# Reading an antibody interface with YdcR, swap by swap

The target is the putative HTH-type transcriptional regulator YdcR from Pseudonocardiaceae, possibly just one domain of it. The binder is an antibody Fv.

Target sequence: MDANTAGMAVYERVAESIREDIRAGVLKPGDKLPGNRDLAEKYDVALGTAQKALRRLQDDGWLTATPAVGVFVNELPAETDRLDVAAELRELRQAVADLTERVQRIEEGTGES

Starting binder: VH: QVQLQESGPGLVKPSETLSLTCTVSGFPVGNRSWHWVRQAPGKGLEWLGVIFLQRSTEYNTPFTSRLTISVDTSKNQFSLKLSSVTAADTAVYYCARLNSGLLSHWGQGTLVTVSS VL: EIVLTQSPDFQSVTPKEKVTITCRASQSVEDELHWYQQKPDQSPKLLIKHASTLESGIPSRFSGSGSGTDFTLTINSLEAEDAATYYCQQVFTDPTTFGQGTKLEIK

The two are predicted to dock like this:
């Protein structure tokens, strides 16, 4: 069992499979996805599960639905956007660590340390 | 032609683990989602759980702590383990392909009796 | 979880009569509802898929209708061999669920 998908709801696993295909270039920007029923058959899930996976991917910016035409793959965000989030998380983590040390010094300074 | 056949002990003692295997013929087991359903004597169909093509599982709520469904692609089989059984687990157990798709298939069913 | 409620639980019927069984879903399942027939000591047999599509090999006296939350299985001109228990199943959401069953007996 893939550790990245352990404990995931099935619609999340379907969404992740589609994201992997997009990242690998199997599904390219501008490509049209199969209809909901065809997708449900491909992944052997209920129709509503396939719909939910596609809704999640649209909400997260991976796909765009064009009424009466279909669902299409978007351009992926630039790599710098991903790196910016990681950098921000590292900065926040460092700030929390620094603040924790400052609080500890204050608490210890009230005693004989 | 796709065929499903349940196998396993017909008698299981209380508190032990009920273990069943479904052998799939005519189709690779790894390419579909597979279900277990049971039916107590004189009662309706009770869905137990599914193992999806994506390798996740879902179990009916009363069974989440006792039920494990798994796939063995090398033997073209999937299986069910139900731990800590009681007489209430006496039923005909079916393996099945139930999701939307071209065909719905059920095994013939196997009676499992929980008795000392 | 989507609950399916069938009506009636039991019906005693006369051959050649029209029989109607209903299935009501607790929320919309669109047309993703199947009907099964189960005779004693047999596995369930698919009759109708996607609310209204007759499965191959099933006699034309069986038909299905409905969408959303209200579904009907109809048997026109009941035959003695139709004595069985009938179940609806929704396949719109995972996990799939079954109705409680409707038992038909011949008078």
């Amino acid at each position: 069992m893939d550790a990245n998908t352990a404990g995931m709801a099935v619609y999340e696993r379907v969404a992740e499979s589609i994201r992997e295909d997009i990242r690998a270039g199997v599904l390219k920007p501008g490509d049209k996805l199969p209809g909901n029923r065809d997708l449900a058959e491909k992944y052997d899930v209920a129709l509503g599960t396939a719909q939910k996976a596609l809704r999640r991917l649209q909400d997260d910016g991976w796909l765009t639905a064009t009424p009466a035409v279909g669902v299409f793959v978007n351009e992926l965000p630039a790599e710098t956007d991903r790196l910016d989030v990681a950098a921000e998380l590292r900065e926040l983590r460092q700030a929390v660590a620094d603040l924790t040390e400052r609080v500890q010094r204050i608490e210890e300074g009230t005693g004989e340390s | 032609q796709v065929q499903l056949q349940e196998s396993g002990p017909g008698l299981v003692k209380p508190s032990e683990t009920l273990s069943l295997t479904c052998t799939v013929s005519g189709f690779p087991v790894g390419n579909r989602s597979w279900h277990w359903v049971r039916q107590a004597p004189g009662k309706g169909l009770e869905w137990l759980g599914v193992i999806f093509l994506q390798r996740s599982t879902e179990y009916n709520t009363p069974f989440t702590s006792r039920l494990t469904i798994s796939v063995d692609t090398s033997k073209n089989q999937f299986s069910l383990k139900l731990s800590s059984v009681t007489a209430a687990d006496t039923a005909v157990y079916y393996c099945a392909r139930l999701n939307s798709g071209l065909l719905s298939h059920w095994g013939q069913g196997t009676l499992v009796t929980v008795s000392s | 979880e989507i609950v399916l409620t069938q009506s009636p639980d039991f019906q005693s019927v006369t051959p050649k009569e029209k029989v109607t069984i209903t299935c009501r879903a607790s929320q919309s399942v669109e047309d993703e509802l199947h009907w099964y027939q189960q005779k004693p000591d047999q596995s369930p047999k698919l009759l109708i898929k996607h609310a209204s599509t007759l499965e191959s090999g099933i006699p034309s006296r069986f038909s299905g209708s409905g969408s959303g939350t209200d579904f009907t299985l109809t048997i026109n001109s009941l035959e003695a061999e139709d004595a069985a228990t009938y179940y609806c199943q929704q396949v719109f959401t995972d996990p799939t669920t079954f109705g409680q069953g409707t038992k038909l007996e011949i008078k």

Heavy-chain residues carry the prefix H:, light-chain residues carry L:, and target residues have no prefix. Numbering runs sequentially along each chain. All structures and binding effects described here are inferred by computation, not measured.

The site centers on a short target loop, Asp44, Val45 and Ala46, between helical stretches. The heavy chain meets this loop, the preceding Tyr43, and a helix bearing Val10, Arg13 and Val14. The light chain pairs L:Asp31 and L:Glu32 with Arg37 and covers Ala46 through Thr49. Each round is compared with the parent sequence, meaning the best design up to that point.

## The CDR loops around Asp44 and Gly48

Round 1 combines H:Arg55His in CDR-H2 with L:Phe92Ile in CDR-L3, and the pair is expected to hurt. In the parent sequence, H:Arg55 only grazes Arg13, while L:Phe92 rests against Leu47 and Gly48 and shares a backbone hydrogen bond with Gly48. The variant cannot be placed reliably on the target. A branched isoleucine may cover that surface less well than a flat ring, but either swap could be responsible.

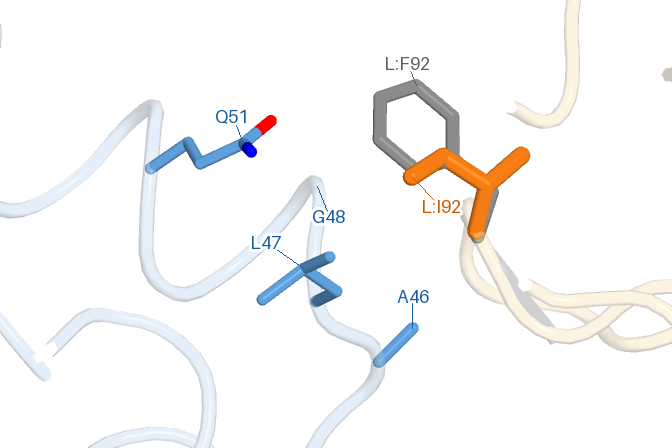
L:Phe92Ile near Ala46, Leu47, Gly48 and Gln51, with the old side chain in gray, the new one in orange and target residues in blue. Here and below, any dashes link polar atoms that lie close in one sampled model; the discussion ignores those that don't recur across predictions.

Round 2 makes H:Leu98Gly in CDR-H3, which is computed to be favorable. The leucine has no lasting target contact, and the glycine merely brushes Asp44. The neighbors change more: H:Ser100 gains hydrogen bonds to Asp44 and the Ala40 backbone, and the H:Ser33 side chain switches from the backbone of Asp44 to its carboxylate. H:Arg32 and H:Ser33 also stop packing against Asp44. Removing the leucine plausibly lets the loops settle into better polar contacts. H:Gly98 is carried forward.

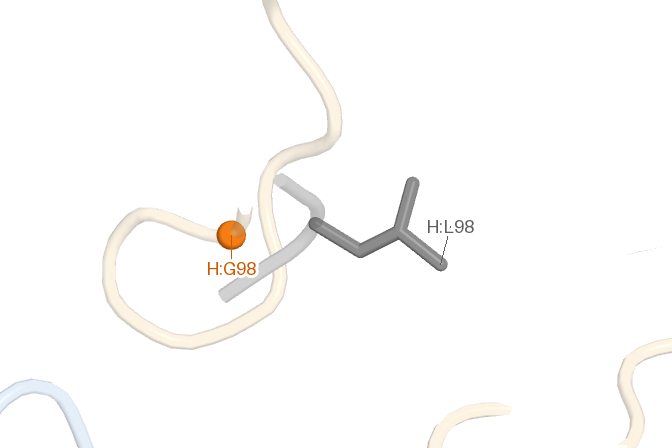
H:Leu98Gly, with no target residue near enough to be drawn.

In round 3, H:Leu53Tyr in CDR-H2 is expected to hurt badly. Leucine lies against Tyr43, whereas the new tyrosine only skims Lys42 and Tyr43. Next door, H:Gln54 loses its hydrogen bonds to Arg13 and the Tyr43 backbone, although H:Glu58 gains contact with Val10. The larger ring seems to displace the loop.

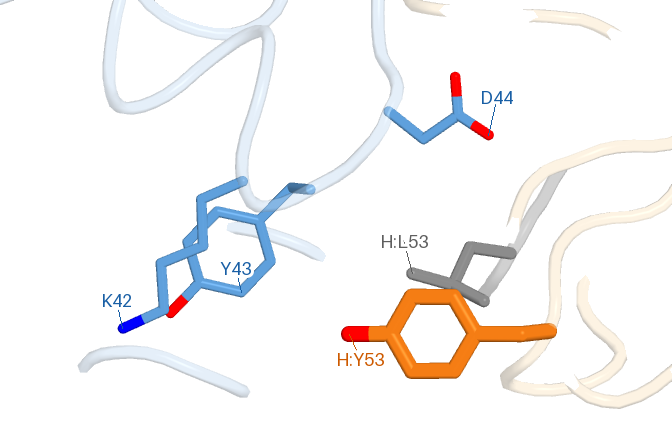
H:Leu53Tyr beside Lys42, Tyr43 and Asp44.

Round 4 tries H:Ser33Thr in CDR-H1, and the computed effect is strongly unfavorable. Threonine keeps serine's backbone and side-chain hydrogen bonds to Asp44 and adds packing there, but H:Gln54 loses its bond to the Tyr43 backbone. The extra methyl group may crowd a tight spot, though the contacts alone hardly explain so large a penalty.

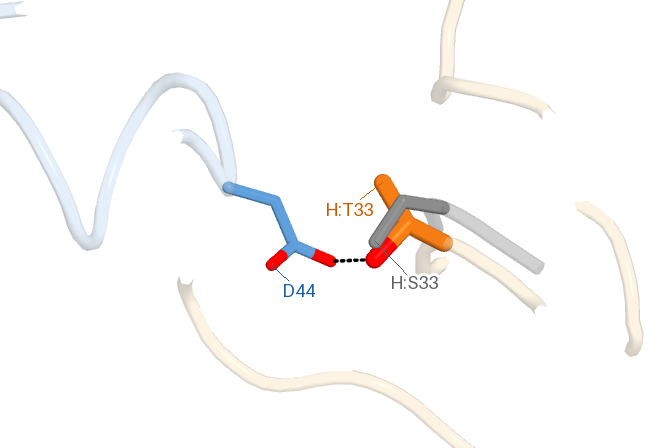
H:Ser33Thr next to Asp44.

Round 5 returns to CDR-H3 with H:Gly98Asn, which is computed to be about neutral. Unlike glycine, asparagine packs against Asp44 and hydrogen-bonds to its backbone and side chain. H:Arg32 and H:Ser33 also regain contacts with Asp44. The new bonds may only repay the cost of stripping water from polar groups. A side chain evidently fits here, so leucine's drawback may be its shape or its nonpolar character near a charge. Glycine stays.

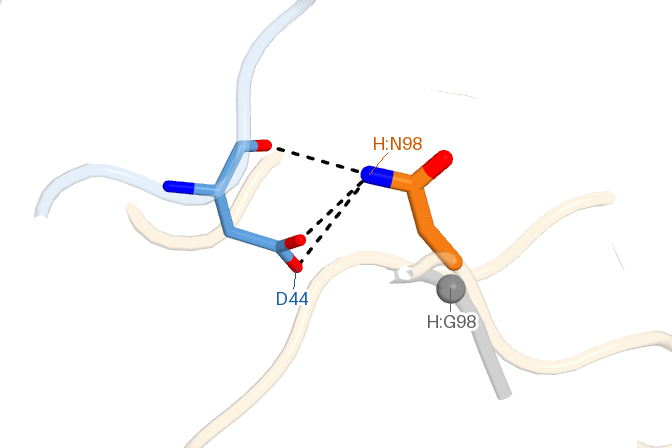
H:Gly98Asn next to Asp44.

Round 6 introduces L:Glu30Trp in CDR-L1 and L:Asp94Trp in CDR-L3, together expected to hurt severely. L:Glu30 makes only glancing contact with Leu47 and Gln51, but L:Asp94 hydrogen-bonds to Thr49 and the Ala46 backbone. With both tryptophans present, no dependable bound arrangement emerges. The aspartate looks like the greater loss, although this pair cannot establish that.

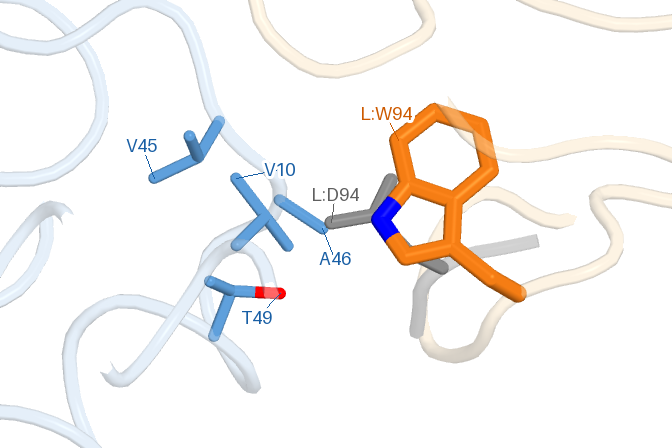
L:Asp94Trp, with the variant laid onto the parent sequence's pose near Val10, Val45, Ala46 and Thr49.

Round 7 pairs H:Gln54Thr in CDR-H2 with H:Ser100Ala in CDR-H3 and is computed to be unfavorable. Glutamine spans Arg13 and the Tyr43 backbone, while the shorter threonine scarcely reaches Arg13. Alanine keeps the backbone bond to Asp44 and rests against Ala40, but lacks the hydroxyl that bonds to the Ala40 and Val45 backbones. Both swaps remove polar contacts, so the penalty cannot be assigned to either.

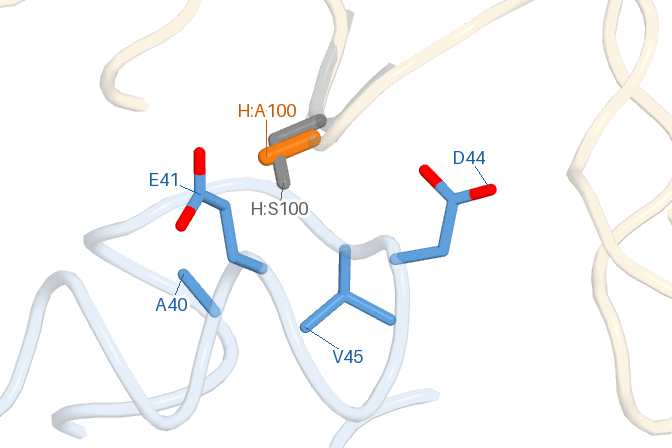
H:Ser100Ala among Ala40, Glu41, Asp44 and Val45.

In round 8, H:Ser33Lys is expected to hurt greatly. Serine holds Asp44 through both backbone and hydroxyl, and the lysine variant has no reliable placement. A positive charge might seem a natural partner for aspartate, but a salt bridge needs suitable distance and direction. Together with the threonine result, this suggests room for only a very small side chain.

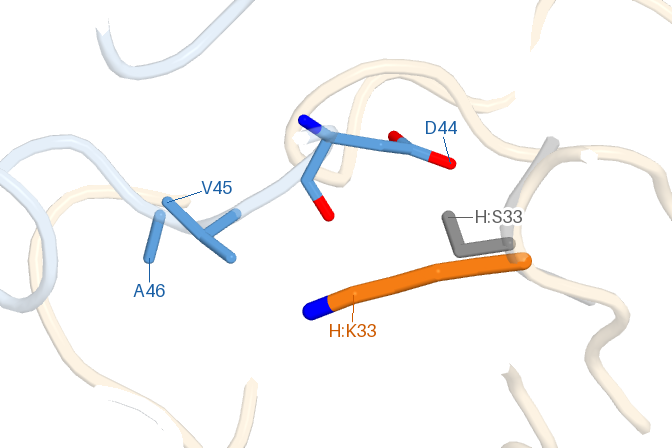
H:Ser33Lys beside Asp44, Val45 and Ala46.

## The flanks at Arg13 and Arg37

Round 9 places H:Ser56Met in CDR-H2, a swap computed to be highly unfavorable. Serine touches Arg13, and methionine extends that contact to Val10, which H:Glu58 now also meets. Meanwhile H:Gln54 loses its hold on both Arg13 and the Tyr43 backbone. The long side chain appears to gain nonpolar contact at its neighbor's expense.

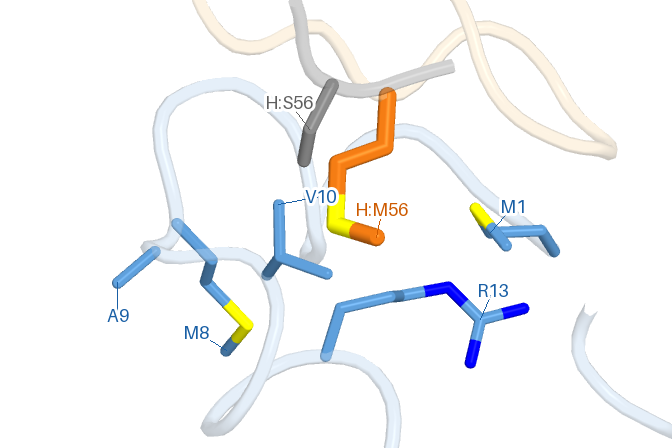
H:Ser56Met near Met1, Met8, Ala9, Val10 and Arg13.

Round 10 makes L:Glu32Tyr in CDR-L1, and it is expected to hurt considerably. Glutamate forms a salt bridge with Arg37 and lies against Leu47. Tyrosine touches both and hydrogen-bonds to Arg37, but carries no charge, and L:Phe92 loses contact with Gln51. The likely lesson is that a neutral hydrogen bond cannot replace this charge pair.

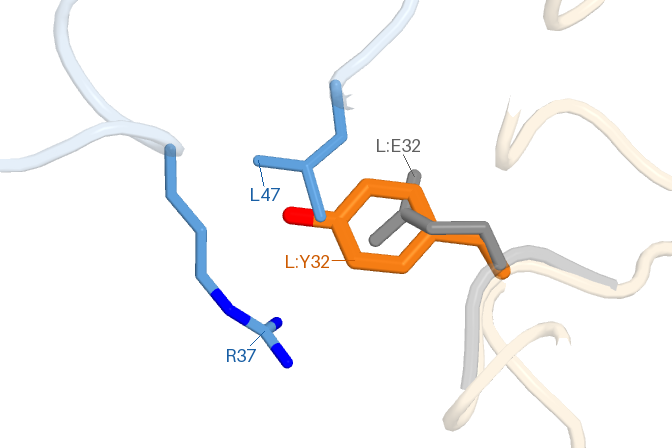
L:Glu32Tyr with Arg37 and Leu47.

Round 11 tests H:Arg55Pro, which is computed to be unfavorable. Neither residue does more than graze Arg13. However, H:Gln54 loses its Arg13 packing and its bond to the Tyr43 backbone, while H:Phe52 picks up Asp44 and H:Glu58 picks up Val10. Proline restricts the backbone, so it may reshape CDR-H2 from a position that scarcely meets the target.

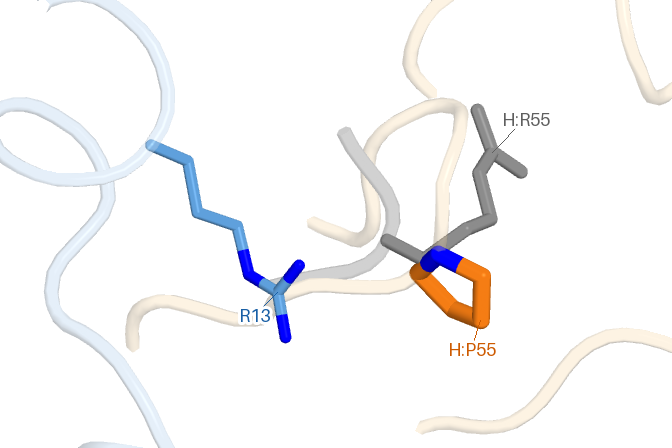
H:Arg55Pro near Arg13.

## Across the site, from Thr49 to Val10

Round 12 makes L:Asp94Trp alone, and this is expected to hurt severely. Where aspartate bonds to Thr49 and the Ala46 backbone, tryptophan leaves the complex without a trustworthy model. This swap is therefore enough to produce a large penalty like that of round 6, while the effect of L:Glu30Trp remains unknown. A compact carboxylate probably suits the hydrogen-bond donors at the start of this target helix far better than a bulky indole.

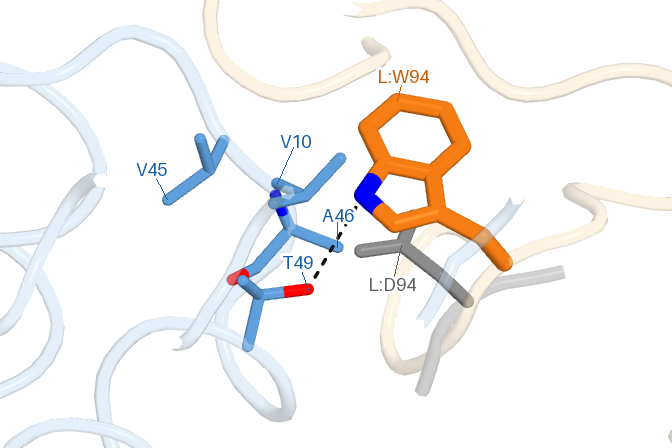
L:Asp94Trp among Val10, Val45, Ala46 and Thr49.

Round 13 combines H:Asn31Glu in CDR-H1 with H:Ser56Thr in CDR-H2, and the pair is expected to help. Neither residue at H:31 makes a persistent target contact, and threonine sits against Arg13 as serine does. H:Gln54 even loses its backbone bond to Arg13, so the contacts do not explain the gain. Neither swap can be credited separately, and both enter the parent sequence.

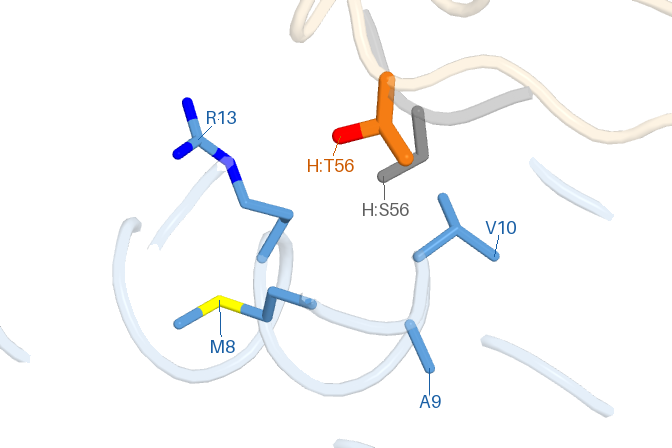
H:Ser56Thr near Met8, Ala9, Val10 and Arg13.

In round 14, L:Phe92Tyr is expected to make little difference. Tyrosine preserves the packing against Leu47, Gly48 and Gln51 and the backbone bond with Gly48, and adds a hydrogen bond to Gln51. The shared aromatic ring seems to be what matters, perhaps because water satisfies Gln51 equally well. Phenylalanine is retained.

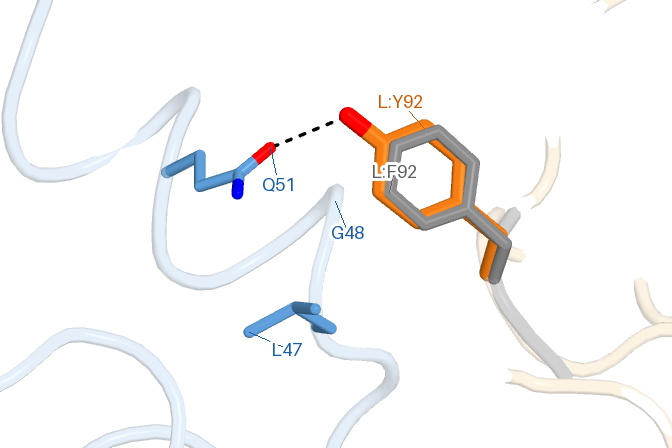
L:Phe92Tyr against Leu47, Gly48 and Gln51.

## The central loop and the CDR-L3 edge

Round 15 changes CDR-H3 with H:Asn99Phe and H:Ser100Ala, and the computed effect is roughly neutral. Asparagine only brushes Asp44, whereas phenylalanine leans on Glu41, and L:His50 gains packing against Arg37. Alanine again gives up the bonds to the Ala40 and Val45 backbones while keeping its backbone bond to Asp44. Either the new packing offsets that loss or the hydroxyl contributes little. Neither swap is kept.

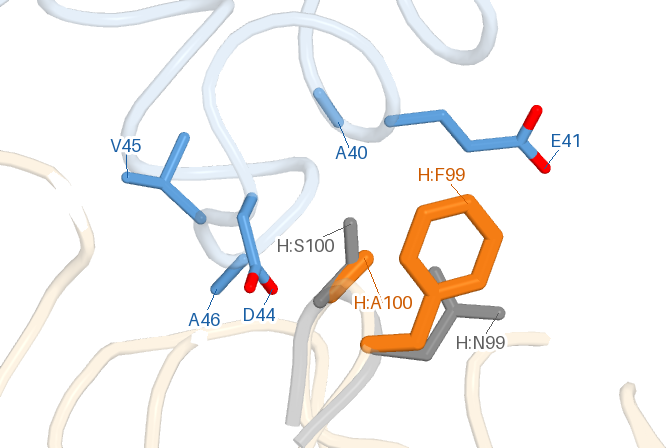
H:Asn99Phe and H:Ser100Ala near Ala40, Glu41, Asp44, Val45 and Ala46.

Round 16 enlarges a CDR-H2 ring with H:Phe52Trp, which is expected neither to help nor to hurt appreciably. Tryptophan covers Val10 and Val45, as phenylalanine does, and also reaches Asp44. H:Leu53 gains contact with Asp44, H:Thr56 bonds to Arg13, and L:Glu30 bonds to Gln51. Either ring appears adequate for the valine patch, and the added contacts bring no clear predicted advantage. The parent sequence is unchanged.

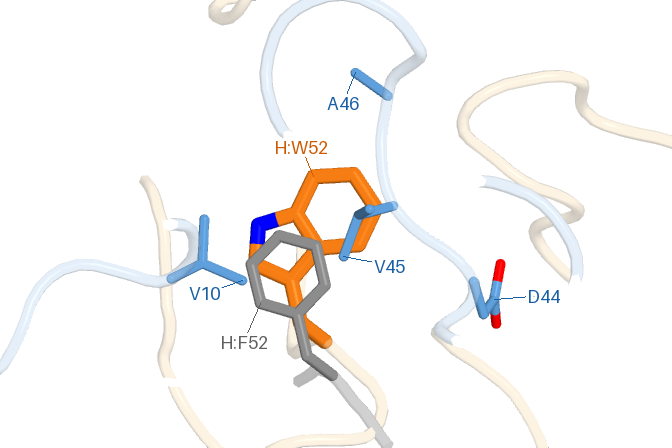
H:Phe52Trp beside Val10, Asp44, Val45 and Ala46.

Round 17 joins H:Arg32Pro in CDR-H1 with H:Ser100Thr in CDR-H3, a combination computed to be very unfavorable. H:Arg32 lightly touches Asp44, while H:Ser100 bonds to Ala40, Asp44 and Val45. The variant's position on the target is too uncertain to read contacts from. Proline could distort the backbone beside H:Ser33, or threonine could crowd the target loop, but the two are not separated.

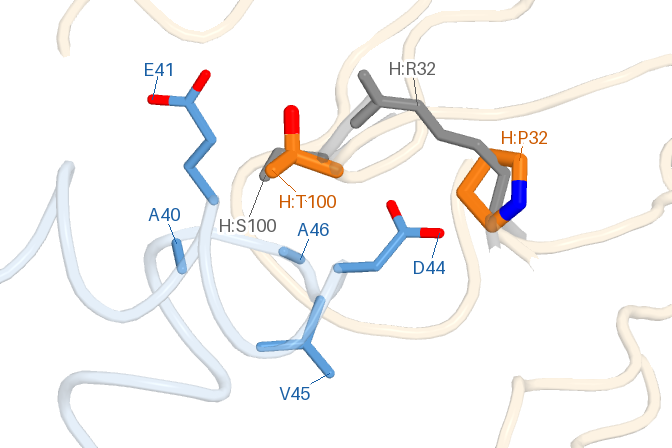
H:Arg32Pro and H:Ser100Thr around Ala40, Glu41, Asp44, Val45 and Ala46.

Round 18 makes L:Pro95Gln in CDR-L3, and it is expected to help. Neither residue has a sustained contact with the target, and the contact gained lies elsewhere, a hydrogen bond from L:Glu30 to Gln51. Releasing proline's constraint beside L:Asp94 may let the light chain seat better. The same bond appears without clear benefit in round 16, so it is probably not the whole explanation. The swap is kept.

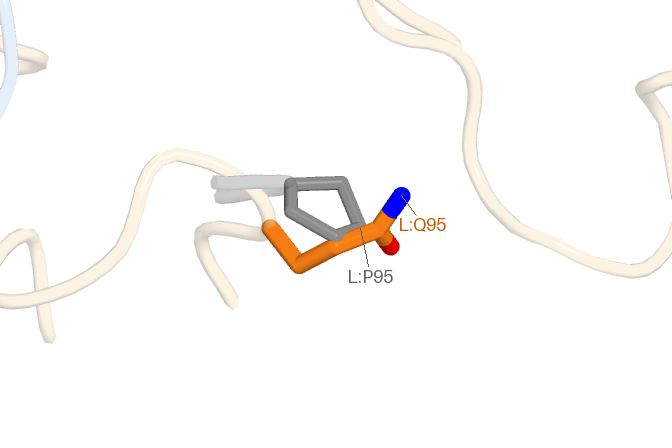
L:Pro95Gln, with no target residue near enough to be drawn.

## The whole interface

The best design in the series carries H:Asn31Glu, H:Ser56Thr, H:Leu98Gly and L:Pro95Gln. It is computed to be far more favorable than the start, and its interface is predicted with confidence.

Final binder: VH: QVQLQESGPGLVKPSETLSLTCTVSGFPVGERSWHWVRQAPGKGLEWLGVIFLQRTTEYNTPFTSRLTISVDTSKNQFSLKLSSVTAADTAVYYCARGNSGLLSHWGQGTLVTVSS VL: EIVLTQSPDFQSVTPKEKVTITCRASQSVEDELHWYQQKPDQSPKLLIKHASTLESGIPSRFSGSGSGTDFTLTINSLEAEDAATYYCQQVFTDQTTFGQGTKLEIK

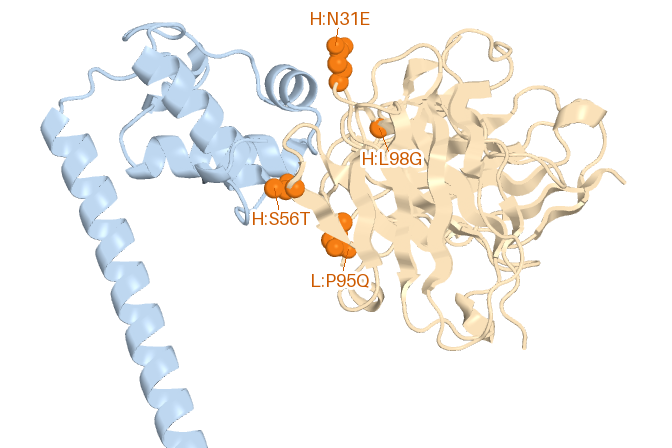
The final complex, with the target in pale blue, the binder in pale orange and side chains that differ from the start as orange spheres.

The predictions favor a close polar fit around Asp44. That means serine at H:33, glycine or asparagine over leucine at H:98, and a small residue at H:100, either serine or, alongside H:Phe99, alanine. In CDR-H2, they favor an aromatic ring at H:52 over Val10 and Val45, leucine at H:53, and a compact side chain at H:56 that leaves H:Gln54 able to reach Arg13 and Tyr43.

On the light chain, the predictions favor carboxylates at L:32 for Arg37 and at L:94 for Ala46 and Thr49, with phenylalanine or tyrosine at L:92 against Leu47 and Gly48. L:Asp31 and L:His50 also meet Arg37, but are never varied. Away from direct contact, glutamine is preferred to proline at L:95, and H:Glu31 is favored in combination with H:Thr56.

The changes to avoid are added bulk at H:33, H:53 or L:94, a long side chain at H:56, loss of the charge at L:32, and proline at H:55. Extra contacts alone are a poor guide to predicted binding here, so each swap is best judged together with what happens to its neighbors.